Student: The target is FMN reductase/FAD reductase [NAD(P)H] from Alteribacillus.

Target sequence: MKIIGLSGTIIGSKTSVAIQHILEEVKKADTSVETECIDLREYSIEFCDGREAHHYNADTRKVIEKMSYADVYIIGTPIFNASMSGALKNTLDLIPPSVFHKKVMGFVATGGSSEHYFVIENQLKTIAGYYQAYVTTNNMLIHRNSFGDNNKIIDKKTAEKMTALADELVLMGKNLTKITSP

Starting minibinder: HDDDEDNEKLLEIIQKQLEQAKEYSGSGISEILTRRQVQRIIDALIEQGASPEFIQKIRDILNS

Predicted starting complex, target first:
Amino acid sequence: MKIIGLSGTIIGSKTSVAIQHILEEVKKADTSVETECIDLREYSIEFCDGREAHHYNADTRKVIEKMSYADVYIIGTPIFNASMSGALKNTLDLIPPSVFHKKVMGFVATGGSSEHYFVIENQLKTIAGYYQAYVTTNNMLIHRNSFGDNNKIIDKKTAEKMTALADELVLMGKNLTKITSP
Amino acid sequence: HDDDEDNEKLLEIIQKQLEQAKEYSGSGISEILTRRQVQRIIDALIEQGASPEFIQKIRDILNS
């Protein structure tokens, strides 16, 4: 089973730290799970303009290809203007919706107020519903104060929630997805 | 494969999904999407050969 973490921003490092922490917890839950982190800071992703995938630059094609080989996704985004990042939305726009069909999707948002959890429940869950993906329950908003020096997670309750989300990703992936690679 | 342990964890997750959707459903959309997801979970588990007894436990949660 393969789990891909997508750090859905080109600004800052908190989202990437959260994704990498959750992927480490996934490996602790099941050492047989293959994990990969795709950090949009490392790619020059083109703006979606309706072209077929082969017409985009190498970085854009590479991200589309990598995303197609997962059974489970953990998607991270900062909250920008009461929504997901433009970089995340654009990346999802570039990926054929069929890639996510009957896949497991979990979400982590990094940002401000507790009210922004509605971005996950109302916006991200709506997109996942369009995909007919399976959305996890333990999706989470991580407040900036949960990060310490070097953006390490310093809040014990936040770390416990990340473990719960990782465990759910593994459980849902094993029981709900057709694993195509032995 | 620890089917009984995994099945109990899945039931707990499905129950939590439905409860959370009710709590956060300002417009009702989260509950609608969650109920549709639970039906798709039932369909997937049937295709994988899940027992009728286990499927009925999920249906009971969905209809509660």
């Amino acid at each position: 089973m393969k789990i891909i973490g997508l750090s859905g921003t080109i600004i800052g490092s908190k989202t990437s730290v959260a994704i990498q922490h959750i992927l480490e917890e996934v490996k602790k839950a099941d050492t047989s799970v293959e994990t990969e982190c795709i950090d949009l800071r490392e790619y020059s992703i083109e703006f979606c303009d309706g072209r077929e995938a082969h017409h985009y630059n190498a970085d854009t094609r590479k991200v589309i290809e990598k995303m197609s080989y997962a059974d489970v996704y953990i998607i991270g985004t900062p909250i920008f203007n009461a929504s997901m990042s433009g970089a995340l939305k654009n990346t999802l726009d570039l990926i054929p919706p069929s890639v996510f069909h009957k896949k497991v999707m979990g979400f982590v948002a990094t940002g401000g107020s507790s009210e922004h959890y509605f971005v996950i429940e109302n916006q991200l869950k709506t997109i996942a519903g369009y995909y007919q993906a399976y959305v996890t329950t333990n999706n989470m908003l991580i407040h900036r104060n949960s990060f310490g020096d070097n953006n390490k997670i310093i809040d014990k309750k936040t770390a416990e929630k990340m473990t719960a989300l990782a465990d759910e990703l593994v459980l849902m992936g094993k029981n709900l997805t057709k694993i195509t690679s032995p | 494969h620890d089917d009984d342990e995994d099945n109990e964890k899945l039931l707990e997750i499905i129950q939590k999904q439905l409860e959370q959707a009710k709590e956060y459903s300002g417009s009702g959309i989260s509950e609608i999407l969650t109920r549709r997801q639970v039906q798709r979970i039932i369909d997937a588990l049937i295709e994988q050969g899940a027992s009728p007894e286990f499927i009925q436990k999920i249906r009971d949660i969905l209809n509660s």

Tutor: The structures and binding outcomes here are all computer predictions, not measurements.

Student: In the first round, do the binder edits Y24N and Q37V weaken or strengthen binding?

Tutor: They weaken predicted binding sharply, leaving no reliable bound arrangement. Y24, in helix 1, lies against target Y117, F118 and E121. Q37, in helix 2, hydrogen-bonds to the target's V135 backbone. Asparagine lacks the broad ring and valine cannot make that bond, so either loss could matter.

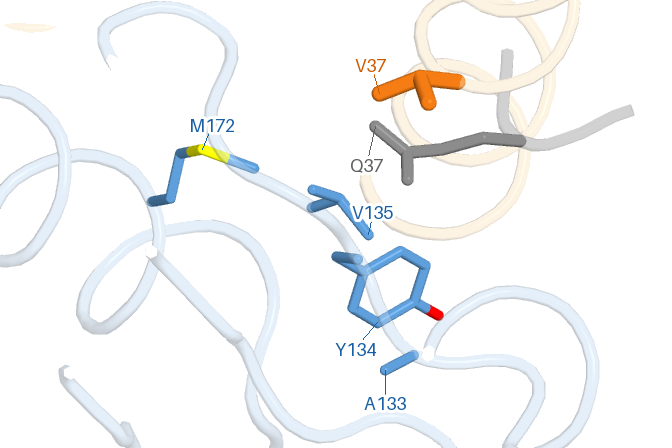
Q37V near target Y134 and V135, with the old side chain gray, the new one orange and target residues blue. Here and below, any dashes link polar atoms that lie close in one sampled model; the text follows the consensus of the predictions, so the two can differ.

Student: Should I prioritize D2P with A44H?

Tutor: No particular reason; predicted binding is about unchanged. Loop position 2 makes no lasting contact either way. In helix 2, A44 only grazes target Y134, while histidine reaches L176 and bonds to the N175 backbone, without evident benefit. We keep the starting design.

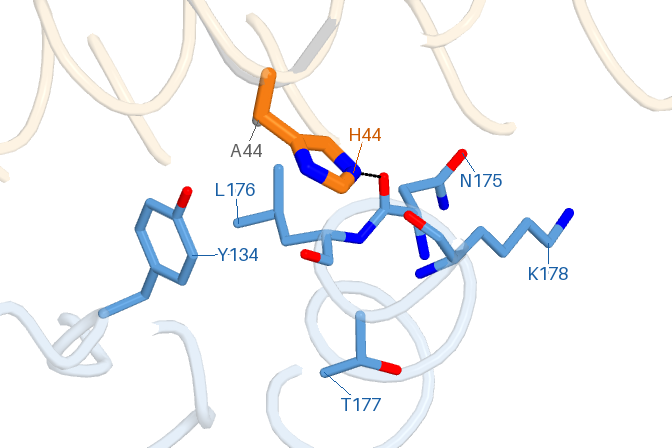
A44H near target Y134, N175 and L176.

Student: Would switching to D6M, Q20S and Q37Y improve our hit?

Tutor: No, it's a large predicted setback, with no dependable placement on the target. In helix 1, D6 hydrogen-bonds to target N175, and Q20 to Y117, E121 and the T137 backbone. Methionine and little serine probably cannot replace those bonds, and tyrosine may crowd position 37.

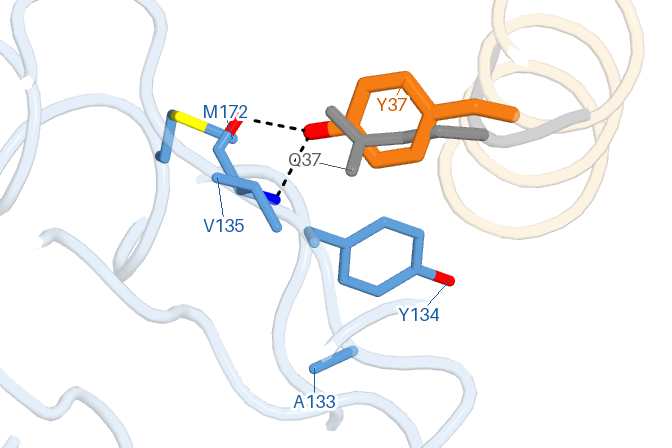
Q37Y near target Y134 and V135.

Student: What do D2P and L33Q do to binding?

Tutor: They strengthen it in the prediction, giving the best design so far. P2 brushes target N175. In helix 2, L33 rests against target K125 and T126, while glutamine touches them only lightly, and binder T34 loses its bond to K125. The contacts don't explain the gain, though a polar side chain may suit these polar neighbors.

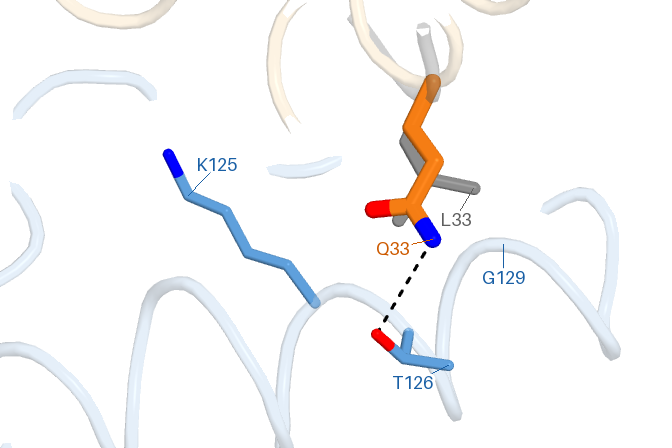
L33Q near target K125, T126 and G129.

Student: Is adding D6P and I41V worth prioritizing?

Tutor: No, predicted binding falls. Proline gives up D6's contacts with target L171, K174 and N175, including a salt bridge to the lysine, and binder L10 leaves L171. In helix 2, V41 still meets target Y134 and L176, so I suspect the proline, which can also distort helices.

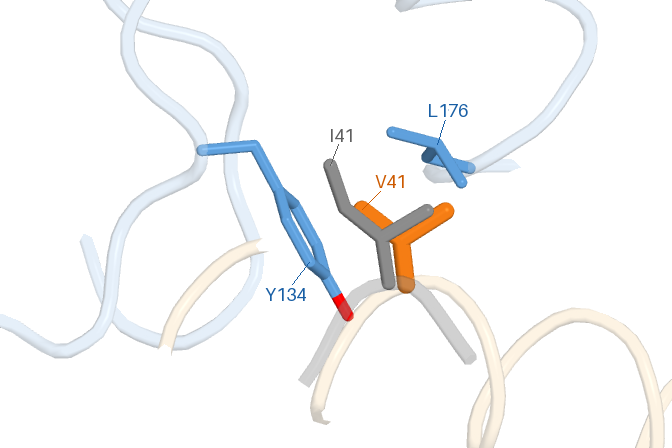
I41V near target Y134 and L176.

Student: Would Q33L with A44L be an improvement?

Tutor: No, a predicted setback. L33 settles against target T126, and L44 reaches L176, but binder L45 loses that same residue. Binder S30 and T34 gain bonds to target K125, so extra contacts evidently don't guarantee a gain. Q33 stays.

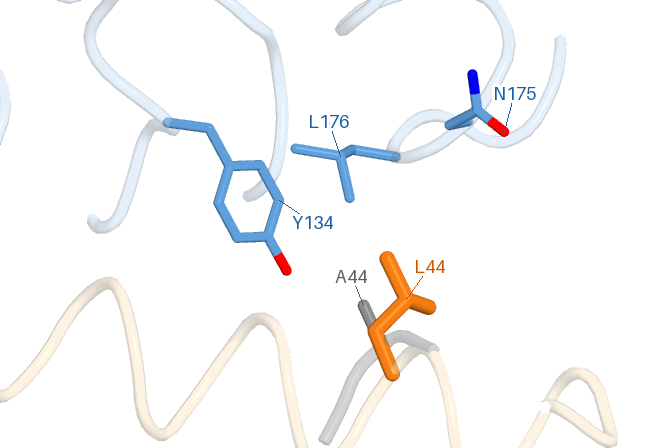
A44L near target Y134, N175 and L176.

Student: Do H1G, I41M and L45F weaken or strengthen binding?

Tutor: They strengthen predicted binding, and all carry forward. Position 1 stays off the target. M41 keeps isoleucine's contacts with target Y134 and L176, while F45, further along helix 2, extends leucine's coverage from L176 to N175. A flexible chain beside a broad ring may fit this largely hydrophobic patch better.

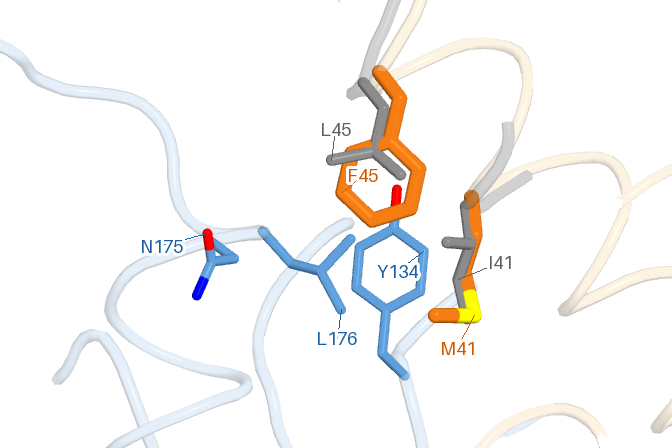
I41M and L45F near target Y134, N175 and L176.

Student: Should I prioritize K9R with Q37N?

Tutor: No, predicted binding drops steeply. Position 9, in helix 1, leans on target L171 either way. N37 still touches target Y134 but loses the V135 backbone bond, and binder R40 loses its bond to the Q132 backbone. Asparagine, one carbon shorter, probably lacks the reach.

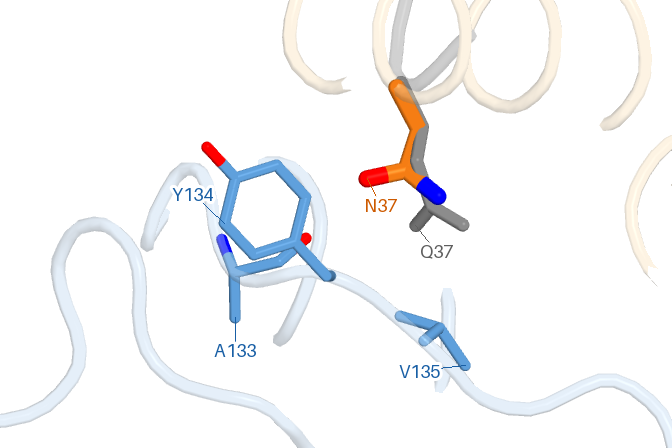
Q37N near target A133, Y134 and V135.

Student: Would K16R and S30L improve our hit?

Tutor: No, the predicted move is lateral, so neither is kept. In helix 1, R16 hydrogen-bonds to target T137, where lysine bonds to N138. In helix 2, L30 trades serine's bond to target E121 for nonpolar contact. These exchanges may roughly cancel.

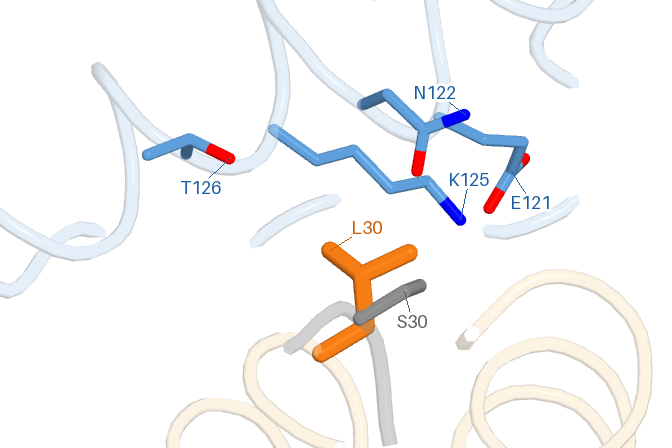
S30L near target E121, N122, K125 and T126.

Student: How do N7Q, Q17N and A44H affect binding?

Tutor: They strengthen it in the model, making this the best design so far. Position 7 stays clear of the target. In helix 1, N17 exchanges glutamine's bonds to target V135 and T137 for one to K125. H44 again engages target L176 and the N175 backbone, which binder Q48 releases. A44H brought no gain alongside D2P, so the credit is uncertain.

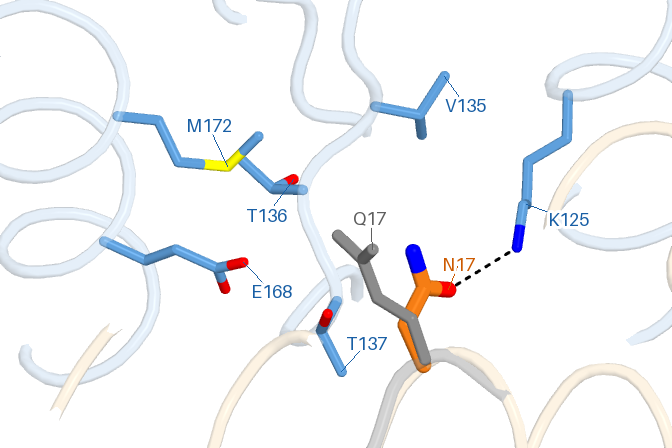
Q17N near target K125, V135 and T137.

Student: Do I29T, Q37N and Q48R deserve priority?

Tutor: No, predicted binding falls a long way. T29 loses isoleucine's faint contact with target T126. N37 bonds to the target backbone at A133 instead of V135, while binder R40 loses its A133 bond. R48 gives up glutamine's bond to the target's K178 backbone. Short reach at 37 is again a suspect.

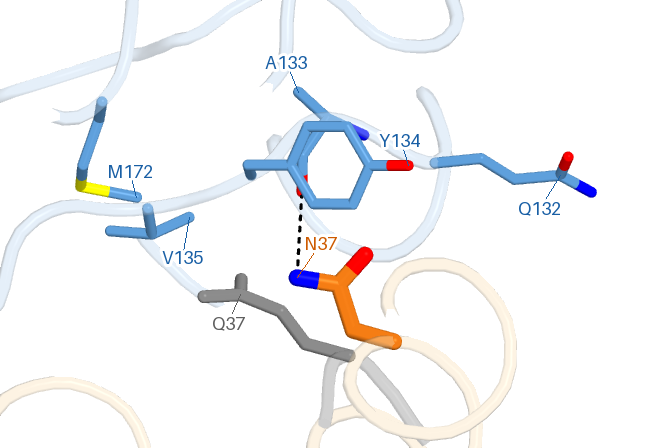
Q37N near target A133, Y134 and V135.

Student: Would Q20Y, Q37N and F45T be a step up?

Tutor: No, a large predicted setback, with no trustworthy binding position. Besides shortening residue 37, this replaces the glutamine bonded to the target's T137 backbone and removes the ring covering N175 and L176. Any of these could contribute.

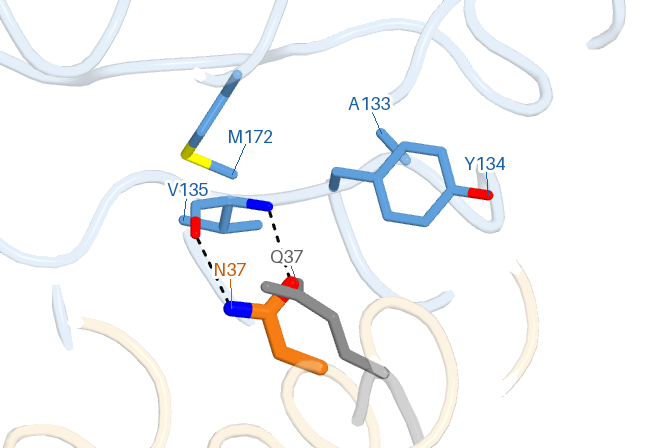
Q37N near target Y134, V135 and M172.

Student: Do L10W, I13R, I29K and Q48F weaken or strengthen binding?

Tutor: They weaken predicted binding greatly, and the complex becomes uncertain. In helix 1, L10 sits against target L171 and N175, and I13 against E168, so bulkier replacements may not fit. K29 adds charge near target T126, and phenylalanine cannot make Q48's hydrogen bond.

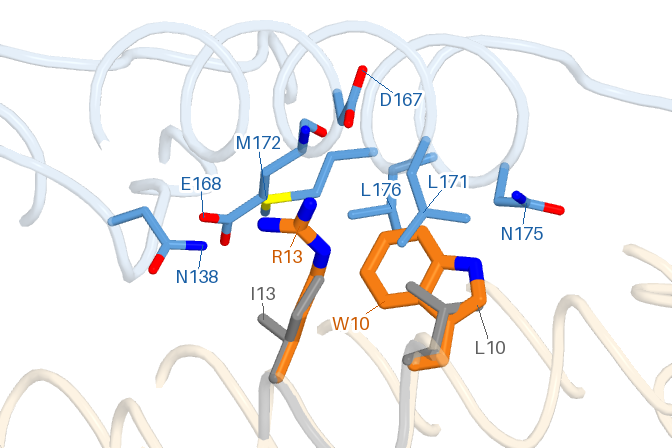
I13R and L10W, laid onto the earlier design's pose, near target E168, L171, M172 and N175.

Student: Should I put D6L with M41A high on my list?

Tutor: No, predicted binding falls heavily. L6 touches target N175 but loses aspartate's bond to it and the K174 salt bridge. Alanine hardly reaches target Y134 and L176, which methionine covers. Both charge pairing and hydrophobic packing probably suffer.

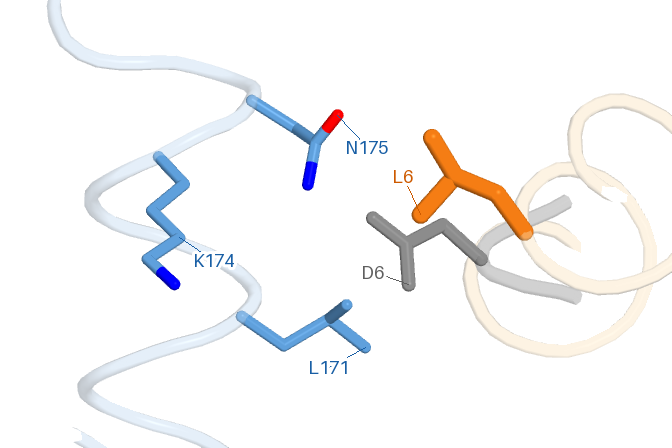
D6L near target L171, K174 and N175.

Student: Would H44L, F45M and Q48G improve our hit?

Tutor: No, they are a predicted setback. L44 keeps target L176 but cannot bond to the N175 backbone, M45 only skims those residues, and G48 loses K178. Together they appear to loosen this end of helix 2.

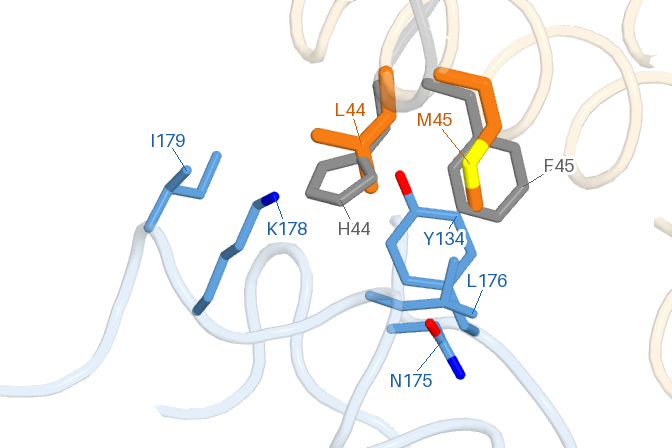
H44L and F45M near target Y134, N175 and L176.

Student: What do I13V, S30L, E31A and Q37M do to binding?

Tutor: They strengthen predicted binding and are kept. V13 retains target E168 and adds M172. L30 swaps serine's bonds to target E121 for contact with E121 and K125, while position 31 stays off the interface. M37 lies along target Y134 and V135 without glutamine's backbone bond, and binder N17 now bonds there instead. Reach may therefore matter more than polarity at 37, though no edit is isolated.

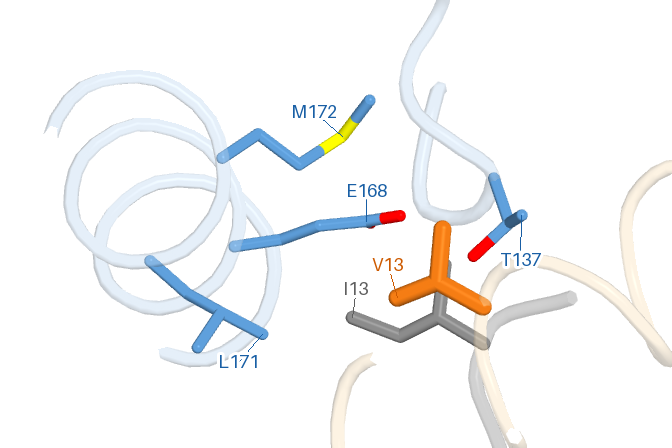
I13V near target E168, L171 and M172.

Student: Which design is best overall?

Tutor: This last one, predicted to bind far better than the start, with a confidently modelled interface: GPDDEDQEKLLEVIQKNLEQAKEYSGSGILAIQTRRMVQRMIDHFIEQGASPEFIQKIRDILNS

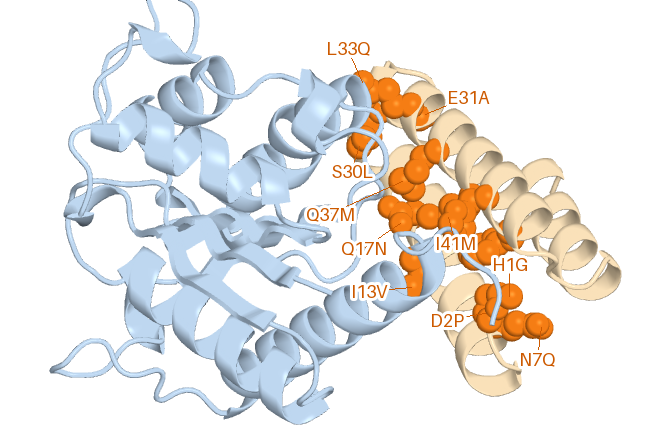
The final complex, with the target pale blue, the binder pale orange and side chains that differ from the start as orange spheres.

Student: So what does this target want from a binder?

Tutor: With the caution that every round combines edits, the predictions favor hydrophobic cover edged by polar contacts.

On binder helix 1, they favor an acidic D6 by target K174, modest nonpolar residues at 10 and 13 against L171 and M172, amides at 17 and 20 for the V135 and T137 backbone, and an aromatic Y24 by Y117 and F118.

On helix 2, they favor polar Q33 by target T126, a long, unbranched methionine or glutamine at 37 along Y134 and V135, and M41 and F45 over L176. Binder R40, H44 and Q48 supply hydrogen bonds to the target backbone.

They disfavor designs with asparagine, valine or tyrosine at 37, no acid at 6, smaller residues at 41 or 45, leucine at 44, or bulky residues at 10 and 13.